# Reshaping a nanobody against D-ribose pyranase

The target is D-ribose pyranase from Bacillus licheniformis, an enzyme that interconverts the ring forms of ribose. The site in question combines several surface loops with neighbouring helices.

Target sequence: MKKHGILNSHIAKLLADLGHTDTIVIADAGLPVPPGVPKIDLALTLGTPGFREVTKLIADEMVVEKVTAAQEIESVNPGQAAFLKAEFSNQKIDYIPHEAFKKATSQAKAVIRTGEATPYANCILHAGVIF

Starting nanobody: EVKLVESGGGLVQPGGSLRLSCAASGFTFIFAQMAWYRQTPGKQRDLVADIDINGKPYYGDSVKGRFTISRDNTKNTVYLQMNSLKPEDTAVYYCTANSFIRYDSYKPWASWGQGTQVTVSS

This is the structural model for those sequences.
């Protein structure tokens, strides 16, 4: 058994396989997943697991160079917007319209679906490198 | 119509306590995240605390350990217990709600109460 780190084997493999500029999506329960994009479905029930806890775990295990979120998050879900700013204080956060956000998810290596029940609680994490 | 009515604000000495309440109506309370924000004149509203549909709280760094958010789904009410109050906590406190769902419709929404003044002064 692993001593620490992400235990979910599908997520661990995903993160290990990321190349520079690859993207992954951490999604609320309602975000549509485009055809052909793998879904890693963590949703157990509505609200569980939450967006914040999943995002913190991924951020601790992934080199993130940029974050993209829907611009609507700032007005409709300012608590989750504040969370993203705090968690990714050293990275640029690009805000785009939610319709453009949904189109951008078609390029992701996977969508990690949470049980998050609040609106626009989604982010695209852009993979960086340590070198 | 979404209604959020704050109460419990007032004047208190440093080190004192207050309990804010927010009575909610016009939406399905159990499907909404509830929150408290605060604003001082000339500044943006800051997140104080929020609480999700499962009762899991989240706190801003400046209030963590001193404030406690809770919800009562049977009374459609959210609370903020404020302990060890400091002059820096002086602000207008706003109750907020947001959700995917308003009644039976999948439409993202957010709403804000009118605010209640909290003043921490000797």
């Amino acid at each position: 058994m692993k001593k620490h780190g992400i235990l979910n084997s599908h997520i661990a493999k995903l993160l290990a396989d990321l190349g520079h500029t690859d993207t992954i999506v951490i999604a609320d329960a309602g975000l549509p997943v485009p055809p052909g994009v793998p879904k890693i479905d963590l949703a157990l029930t509505l609200g569980t697991p939450g967006f914040r806890e999943v995002t913190k775990l991924i951020a601790d295990e992934m080199v993130v160079e940029k974050v993209t979120a829907a611009q609507e998050i700032e007005s409709v879900n300012p608590g989750q917007a504040a969370f993203l700013k705090a968690e990714f204080s050293n990275q640029k956060i690009d805000y785009i319209p939610h319709e453009a956000f949904k189109k951008a998810t078609s390029q992701a290596k996977a969508v990690i679906r949470t049980g998050e029940a609040t609106p626009y609680a989604n982010c695209i994490l852009h993979a960086g490198v340590i070198f | 119509e979404v209604k959020l009515v704050e109460s419990g604000g007032g004047l208190v000495q440093p080190g004192g306590s207050l309990r804010l309440s927010c009575a909610a109506s016009g939406f399905t309370f159990i499907f909404a995240q509830m929150a408290w924000y605060r604003q001082t004149p000339g500044k943006q509203r800051d997140l104080v605390a929020d609480i999700d549909i499962n009762g899991k709280p989240y706190y801003g760094d400046s209030v963590k350990g001193r404030f406690t958010i809770s919800r009562d789904n049977t009374k459609n009410t959210v609370y903020l217990q404020m302990n060890s109050l400091k002059p820096e906590d002086t602000a207008v406190y706003y109750c907020t709600a947001n959700s995917f769902i308003r009644y039976d419709s999948y439409k993202p929404w957010a709403s804000w109460g009118q605010g209640t003044q909290v003043t921490v002064s000797s």

Every structure and effect described here is computed, and none has been measured at the bench. Numbering runs sequentially along each chain, without an antibody scheme.

The nanobody uses its three binding loops, CDR1 to CDR3, plus framework Tyr37, which meets target Pro78 and Gly79. Each mutant is built on and compared with the best design so far, called the reference. All swaps are in the binder.

## Tyrosine 106 to phenylalanine, alanine 110 to tyrosine

In CDR3, Tyr106 has no lasting contact, while Ala110 rests on target Val76. The mutant's predicted classification is affinity-neutral, so the reference stays. Tyr110 spreads across target Ser75, Val76 and Pro78, and Phe106 remains free. Covering more of this helix brings no evident gain.

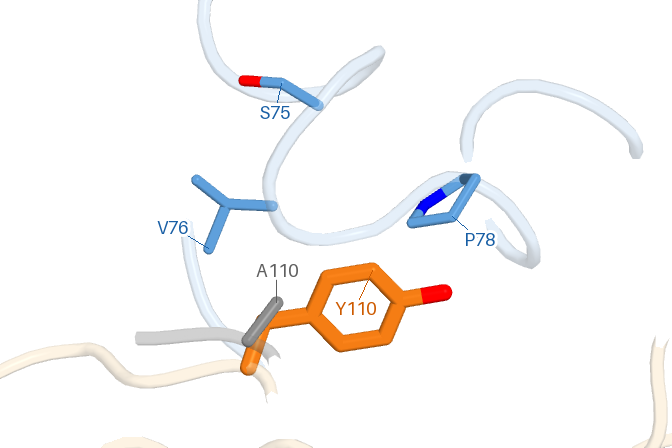
Alanine 110 to tyrosine beside target Ser75, Val76 and Pro78, with the old side chain gray, the new one orange and the target blue. Throughout, dashed lines are the polar contacts of just the one model drawn; the text follows the consensus of the predictions, so the two can differ.

## Aspartate 50 to histidine, tyrosine 58 to aspartate, asparagine 98 to histidine, proline 108 to tryptophan

In CDR2, Asp50 forms a salt bridge with target Arg52, and Tyr58 lies against target Arg52 and Phe83. In CDR3, Asn98 hydrogen-bonds to the target's Val76 backbone, and Pro108 meets its Pro119 and Tyr120.

Relative to the reference, these swaps seem to strongly disfavor the modelled complex, and they are dropped. No reliable binding arrangement emerges. Losing a charge pair and forcing in a bulky tryptophan could both contribute.

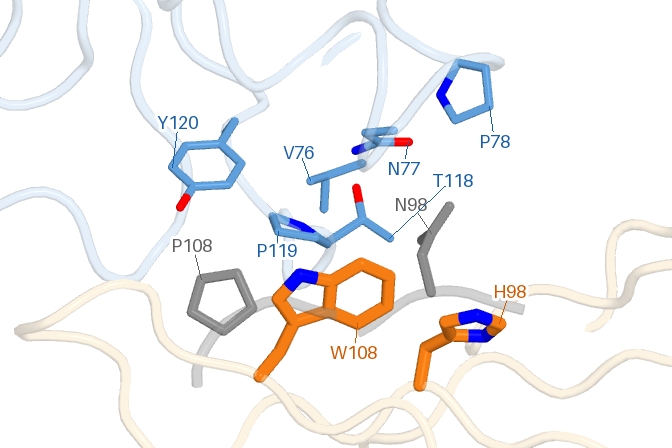
Proline 108 to tryptophan and asparagine 98 to histidine near target Val76, Pro119 and Tyr120.

## Glutamine 33 to threonine, tyrosine 103 to aspartate, alanine 110 to tyrosine

CDR1's Gln33 hydrogen-bonds to target Asn77 and touches Thr118. In CDR3, Tyr103 is free and Ala110 meets target Val76. In our computational screen, the trio is predicted to leave binding about unchanged, and it is not kept. Thr33 only grazes target Thr118, while Tyr110 again covers the helix. The lost hydrogen bond may be dispensable, or offset elsewhere.

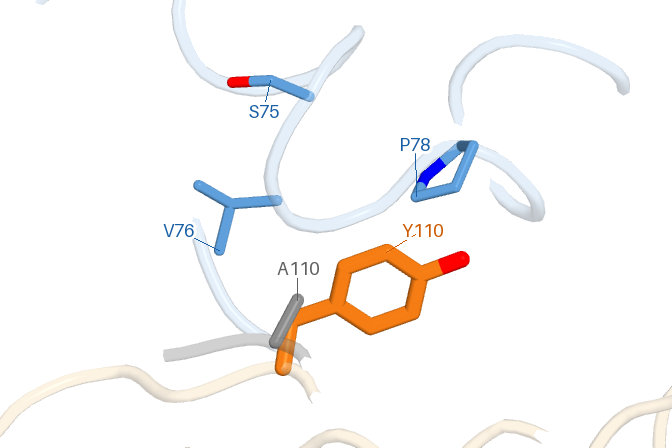
Alanine 110 to tyrosine beside target Ser75, Val76 and Pro78.

## Serine 99 to glycine, tyrosine 106 to phenylalanine, alanine 110 to tyrosine

CDR3's Ser99 brushes target Pro119, its Tyr106 is free, and its Ala110 touches target Val76. In this mutant, predicted binding is preserved, and the reference stands. Phe106 reaches target Ala29 and Gly30 and Tyr110 covers the helix, but binder Phe100 leaves target Asp28. Gains and losses may cancel.

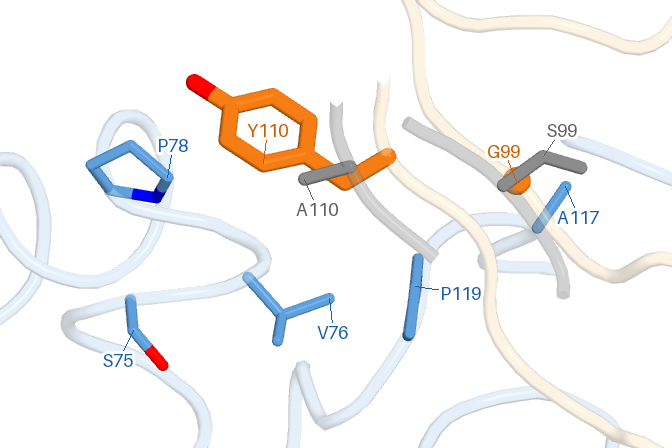
Alanine 110 to tyrosine and serine 99 to glycine near target Val76, Ala117 and Pro119.

## Tyrosine 58 to glutamate, phenylalanine 100 to lysine

Tyr58 leans on target Arg52 and Phe83, and CDR3's Phe100 on target Asp28 and Ala117 through Pro119. What this pair does, basically, is sharply reduce predicted binding, so it is discarded. The binder finds no dependable placement, plausibly because charged side chains are poor substitutes for rings packed into an interface.

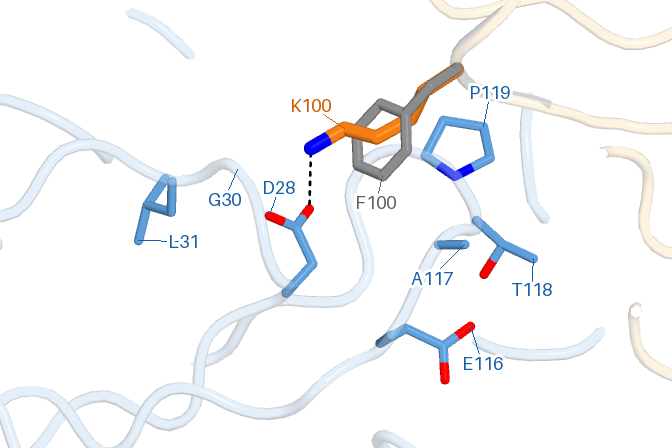
Phenylalanine 100 to lysine near target Asp28, Ala117, Thr118 and Pro119.

## Serine 99 to glycine, tyrosine 106 to phenylalanine

Ser99 skims target Pro119, and binder Tyr106 has no stable partner. This mutant is classed as affinity-neutral in the prediction and is set aside. Gly99 still skims the proline and Phe106 stays free. Binder Phe100 slips off target Asp28 and Ala117 at no apparent cost.

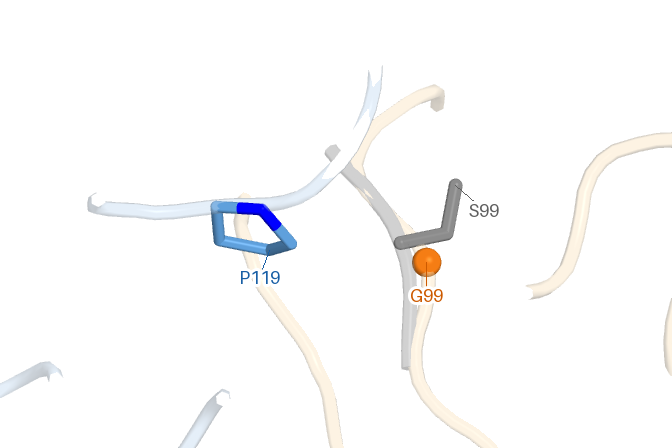
Serine 99 to glycine beside target Pro119.

## Phenylalanine 31 to leucine, phenylalanine 100 to methionine, tyrosine 103 to aspartate, tryptophan 109 to valine

CDR1's Phe31 touches target Leu46. In CDR3, Phe100 covers target Asp28 and Ala117 through Pro119, Tyr103 is free, and Trp109 grazes target Val76 and Pro119. Relative to the reference, the swaps seem to leave modelled complex formation unaffected, and none is kept.

Met100 retains the ring's partners, suggesting that a flexible nonpolar chain can do the same job. Leu31 and Val109 contribute little or no contact, while binder Tyr106 gains a hydrogen bond to target Asp28.

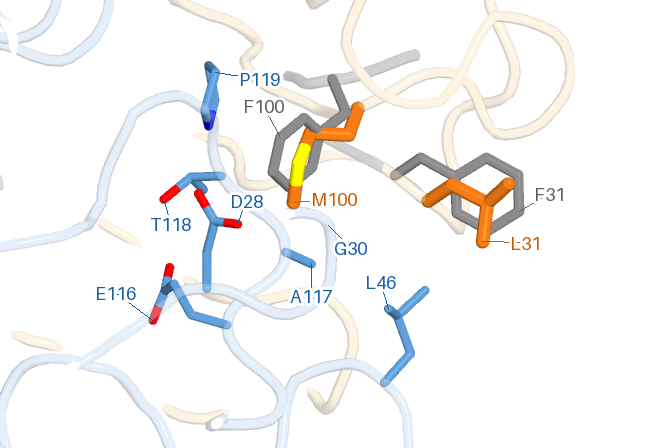
Phenylalanine 100 to methionine and phenylalanine 31 to leucine near target Asp28, Leu46 and Thr118.

## Alanine 32 to leucine, glutamine 33 to threonine, asparagine 98 to valine, tyrosine 103 to aspartate

Ala32 in CDR1 and Tyr103 are free, while Gln33 and Asn98 hydrogen-bond to target Asn77 and the Val76 backbone, respectively. Our screen predicts essentially unchanged binding, so the reference holds. Val98 settles against target Asn77 and Pro119, but binder Asn54 loses its bond to target Thr48, perhaps offsetting the new packing.

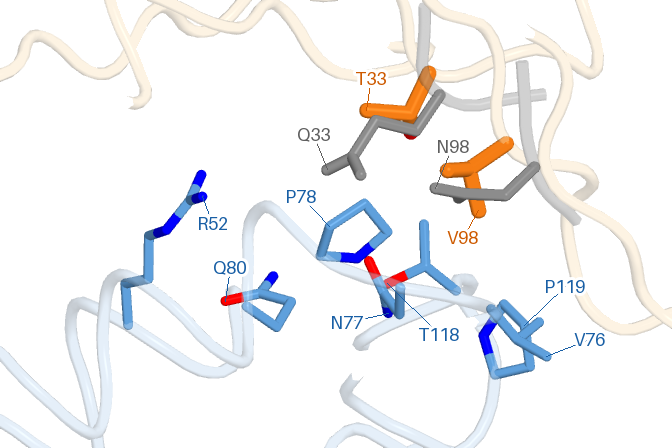
Asparagine 98 to valine and glutamine 33 to threonine near target Val76, Asn77 and Pro119.

## Asparagine 98 to valine, serine 99 to glycine

Asn98 bonds to the target's Val76 backbone, and its neighbour Ser99 brushes target Pro119. In this mutant, predicted binding is greatly enhanced, and it becomes the reference.

Val98 nestles against target Thr118 and Pro119, and binder Tyr106 now engages target Asp28 and Gly30. Each swap has appeared separately in neutral mutants, so they may cooperate, with valine supplying a compact nonpolar surface and glycine letting the loop settle.

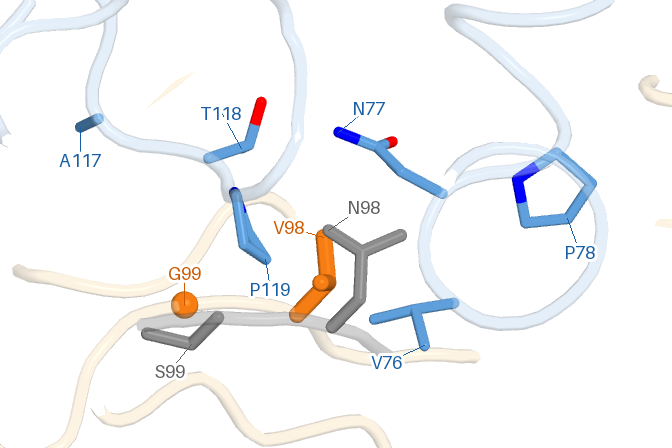
Asparagine 98 to valine and serine 99 to glycine near target Val76, Thr118 and Pro119.

## Isoleucine 53 to glutamine, tyrosine 103 to leucine, tyrosine 106 to alanine

CDR2's Ile53 covers target Leu46 and Gly47, and binder Tyr103 now shares that leucine. Tyr106 hydrogen-bonds to target Asp28, Asn122 and the Tyr120 backbone, also pressing on target Gly30, Leu31 and His98.

What these swaps do, basically, is cut predicted binding steeply, and they are dropped. Gln53 bonds to the target's Ala117 backbone, Leu103 keeps its partner, and Ala106 reaches nothing. Lost packing at binder positions 53 and 106 is a likely cause.

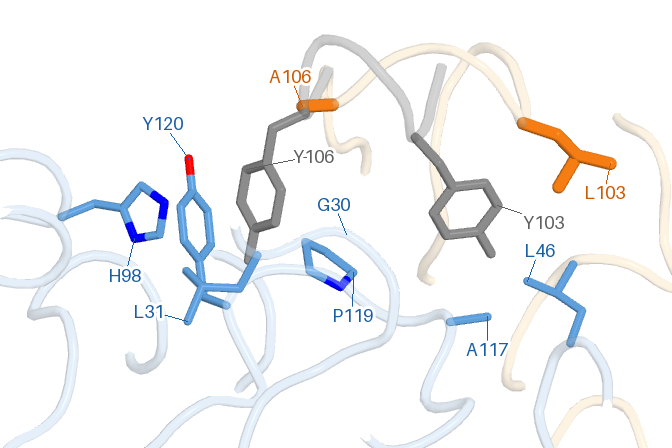
Tyrosine 106 to alanine and tyrosine 103 to leucine near target Gly30, Leu46 and Tyr120.

## Valine 98 to isoleucine, tyrosine 103 to isoleucine, tyrosine 106 to lysine

Val98 meets target Thr118 and Pro119, Tyr103 meets target Leu46, and Tyr106 occupies the patch around target Asp28. The predicted classification is affinity-reducing, so the reference stays. Ile98 shifts to target Asn77 and Pro119, while binder Ile103 and Lys106 disengage, which probably loosens CDR3's hold.

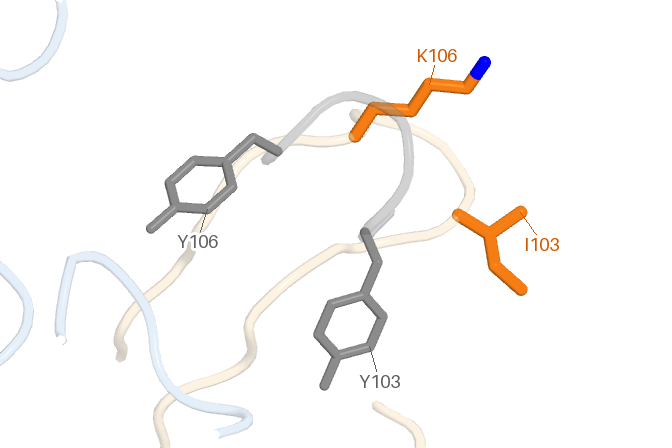
Tyrosine 106 to lysine and tyrosine 103 to isoleucine, with the old binder overlaid on the new pose and no target residue near enough to draw.

## Tyrosine 103 to aspartate, aspartate 104 to glutamate, tyrosine 106 to phenylalanine

Tyr103 touches target Leu46, its neighbour Asp104 is free, and Tyr106 bonds to target Asp28 and Asn122. Relative to the reference, the swaps seem to disfavor the computed complex and are not kept. None of the new side chains holds a contact, so the likely cost is giving up both tyrosines' interactions with too little in return.

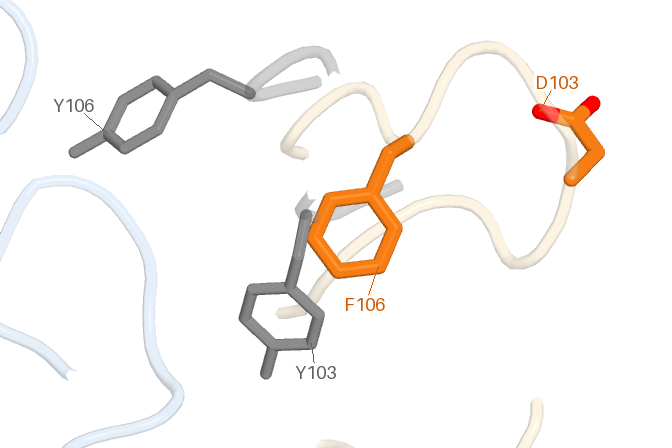
Tyrosine 106 to phenylalanine and tyrosine 103 to aspartate, with the old binder overlaid on the new pose and no target residue in drawing range.

## Arginine 102 to isoleucine, tyrosine 106 to phenylalanine, alanine 110 to tyrosine

CDR3's Arg102 is free, Tyr106 holds its network around target Asp28, and Ala110 grazes target Val76. In our screen, the trio is predicted to strengthen binding slightly, making it the reference.

Ile102 finds target Leu46, Phe106 lies on target Ala29 and Gly30, and Tyr110 rests on target Val76. This packing may just outweigh the lost hydrogen bonds, though no swap is tested alone.

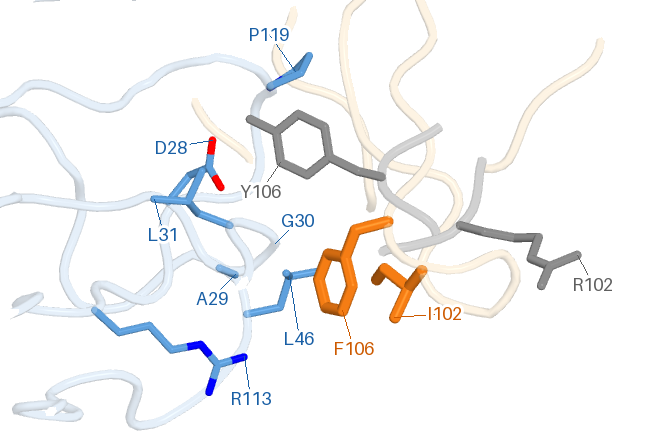
Tyrosine 106 to phenylalanine and arginine 102 to isoleucine near target Ala29, Gly30 and Leu46.

## Asparagine 54 to serine, valine 98 to tyrosine, phenylalanine 100 to leucine

CDR2's Asn54 hydrogen-bonds to target Thr48 and the Gly47 backbone. Binder Val98 and Phe100 both press on target Thr118 and Pro119. In this mutant, predicted binding is greatly diminished, and it is discarded. No trustworthy arrangement emerges, but serine may be too short for those bonds and tyrosine too large for valine's place.

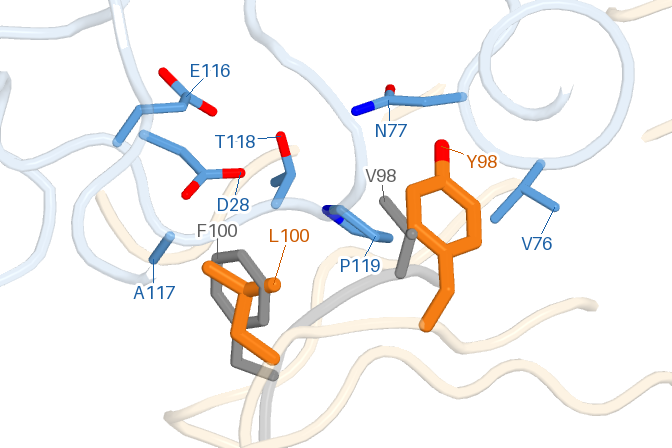
Phenylalanine 100 to leucine and valine 98 to tyrosine near target Asp28, Thr118 and Pro119.

## Phenylalanine 31 to leucine, glutamine 33 to threonine, phenylalanine 100 to methionine, tyrosine 103 to aspartate

Phe31 touches target Leu46, Gln33 touches target Thr118, and Phe100 spans target Asp28 and Ala117 through Pro119. Binder Tyr103 is free again. What this set does, basically, is boost predicted binding, and it becomes the reference.

Met100 keeps target Ala117 through Pro119, while binder Leu31 and Thr33 only graze their partners and Asp103 stays free. The contacts do not explain the gain.

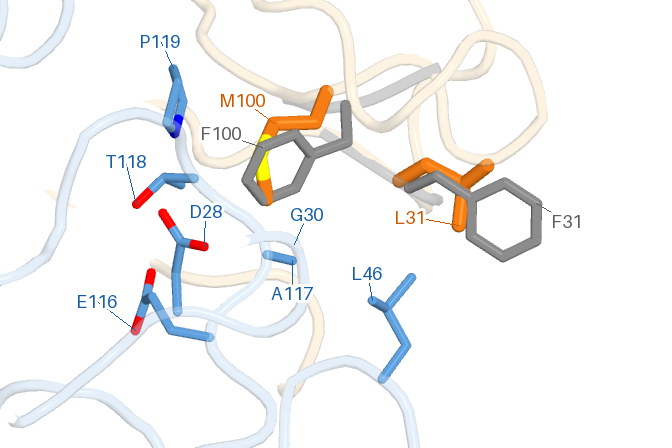
Phenylalanine 100 to methionine and phenylalanine 31 to leucine near target Leu46, Ala117 and Pro119.

## Isoleucine 53 to leucine, isoleucine 102 to phenylalanine, phenylalanine 106 to tyrosine

Both isoleucines touch target Leu46, Ile53 also meets target Gly47, and Phe106 covers target Ala29 and Gly30. The predicted classification is strongly affinity-reducing, so the reference stands.

Tyr106 bonds to target Asp28 and Phe102 adds target Ala117, but binder Leu53 and Asn54 both lose target Gly47. The altered shapes may unsettle the fit around the target's Leu46.

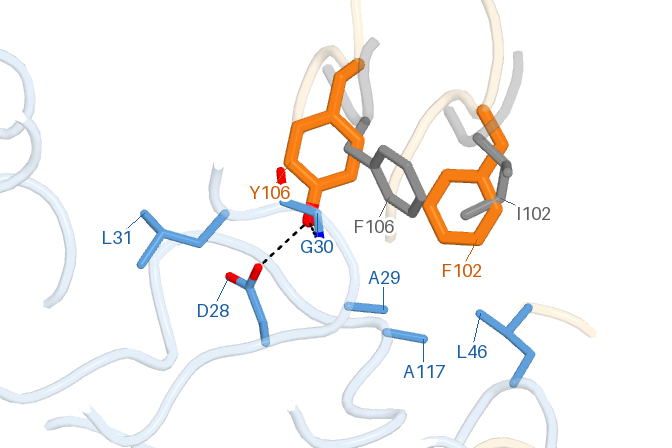
Phenylalanine 106 to tyrosine and isoleucine 102 to phenylalanine near target Asp28, Gly30 and Leu46.

## Alanine 32 to leucine, methionine 100 to phenylalanine, aspartate 104 to glutamate, tyrosine 110 to glycine

Ala32 and Asp104 are free, Met100 covers target Ala117 through Pro119, and Tyr110 rests on target Val76. Relative to the reference, the swaps seem to strongly disfavor the modelled complex and are dropped.

Phe100 keeps methionine's partners, but Gly110 hardly reaches target Val76, and CDR2 loses target Gly47 and Phe83. The binder may have shifted as a whole.

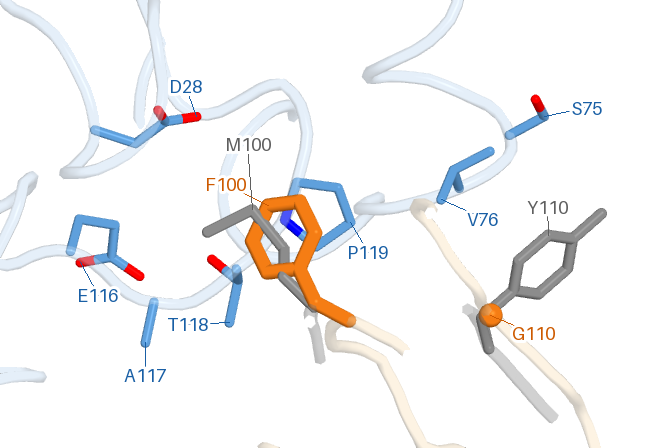
Methionine 100 to phenylalanine and tyrosine 110 to glycine near target Val76, Ala117 and Pro119.

## Threonine 33 to asparagine, serine 105 to glycine, phenylalanine 106 to tyrosine, tyrosine 110 to alanine

Thr33 grazes target Thr118, and CDR3's Ser105 is free. Phe106 covers target Ala29 and Gly30, while Tyr110 meets target Val76. Our screen predicts much weaker binding, so the reference holds.

Tyr106 regains its hydrogen-bond network, yet Ala110 makes only glancing contact, Ile102 leaves target Leu46, and Val98 leaves target Thr118. The extra bonds apparently cannot make up for the other changes.

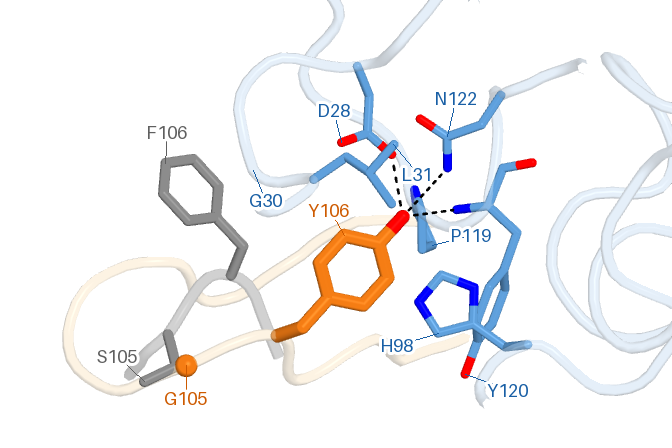
Phenylalanine 106 to tyrosine and serine 105 to glycine near target Asp28, Tyr120 and Asn122.

## Alanine 32 to leucine, methionine 100 to phenylalanine, aspartate 104 to glutamate, tryptophan 109 to leucine

Of these, only Met100 holds a contact, with target Ala117 through Pro119. In this mutant, predicted binding is greatly diminished, and it is not kept.

Phe100 retains those partners, but Val98, Ile102 and Phe106 lose target Thr118, Leu46 and Ala29, respectively. The swaps at 32, 100 and 104 also feature in the Gly110 mutant, which casts suspicion on the group without singling one out.

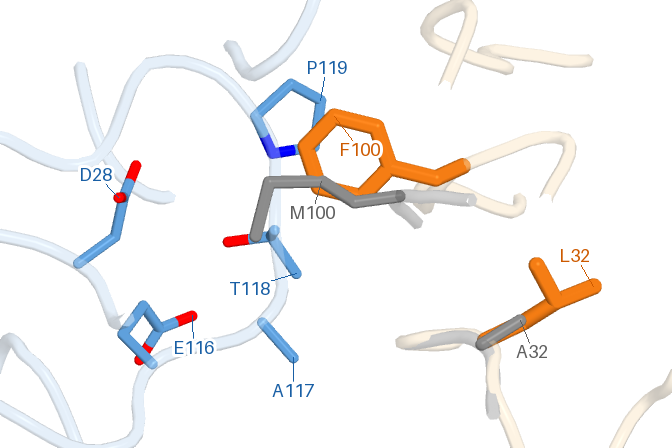
Methionine 100 to phenylalanine and alanine 32 to leucine near target Ala117, Thr118 and Pro119.

## The resulting design

The best design carries Leu31, Thr33, Val98, Gly99, Met100, Ile102, Asp103, Phe106 and Tyr110. It is predicted to bind far better than the starting nanobody, with a confidently modelled interface.

Final sequence: EVKLVESGGGLVQPGGSLRLSCAASGFTFILATMAWYRQTPGKQRDLVADIDINGKPYYGDSVKGRFTISRDNTKNTVYLQMNSLKPEDTAVYYCTAVGMIIDDSFKPWYSWGQGTQVTVSS

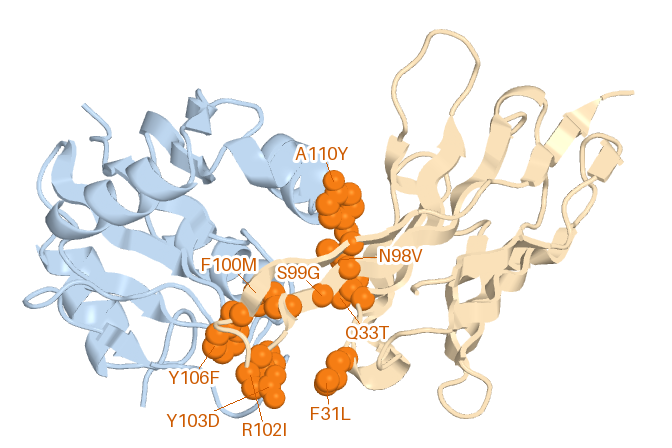
The whole final complex, with the target pale blue, the binder pale orange and side chains that differ from the start as orange spheres.

## What this target wants

The predictions favor nonpolar CDR3 packing along the target's Ala117 to Tyr120 loop, supplied by a compact Val98, a flexible Met100 and Pro108, with glycine at binder position 99. They also favor the combination of Ile102 on target Leu46, Phe106 on target Ala29 and Gly30, and Tyr110 on target Val76.

The favored design keeps several original anchors. Acidic Asp50 pairs with target Arg52, branched Ile53 covers target Leu46 and Gly47, and the Asn54 amide bonds to target Gly47 and Thr48. Aromatic Tyr37 and Tyr58 rest on target Pro78 and Phe83, respectively.

The predictions disfavor mutants that put charge at binder positions 58 or 100, place a ring at 98, or remove the ring at 106, although these swaps always come with others. They also argue against adding hydrogen bonds at 106 when the surrounding packing is lost in exchange.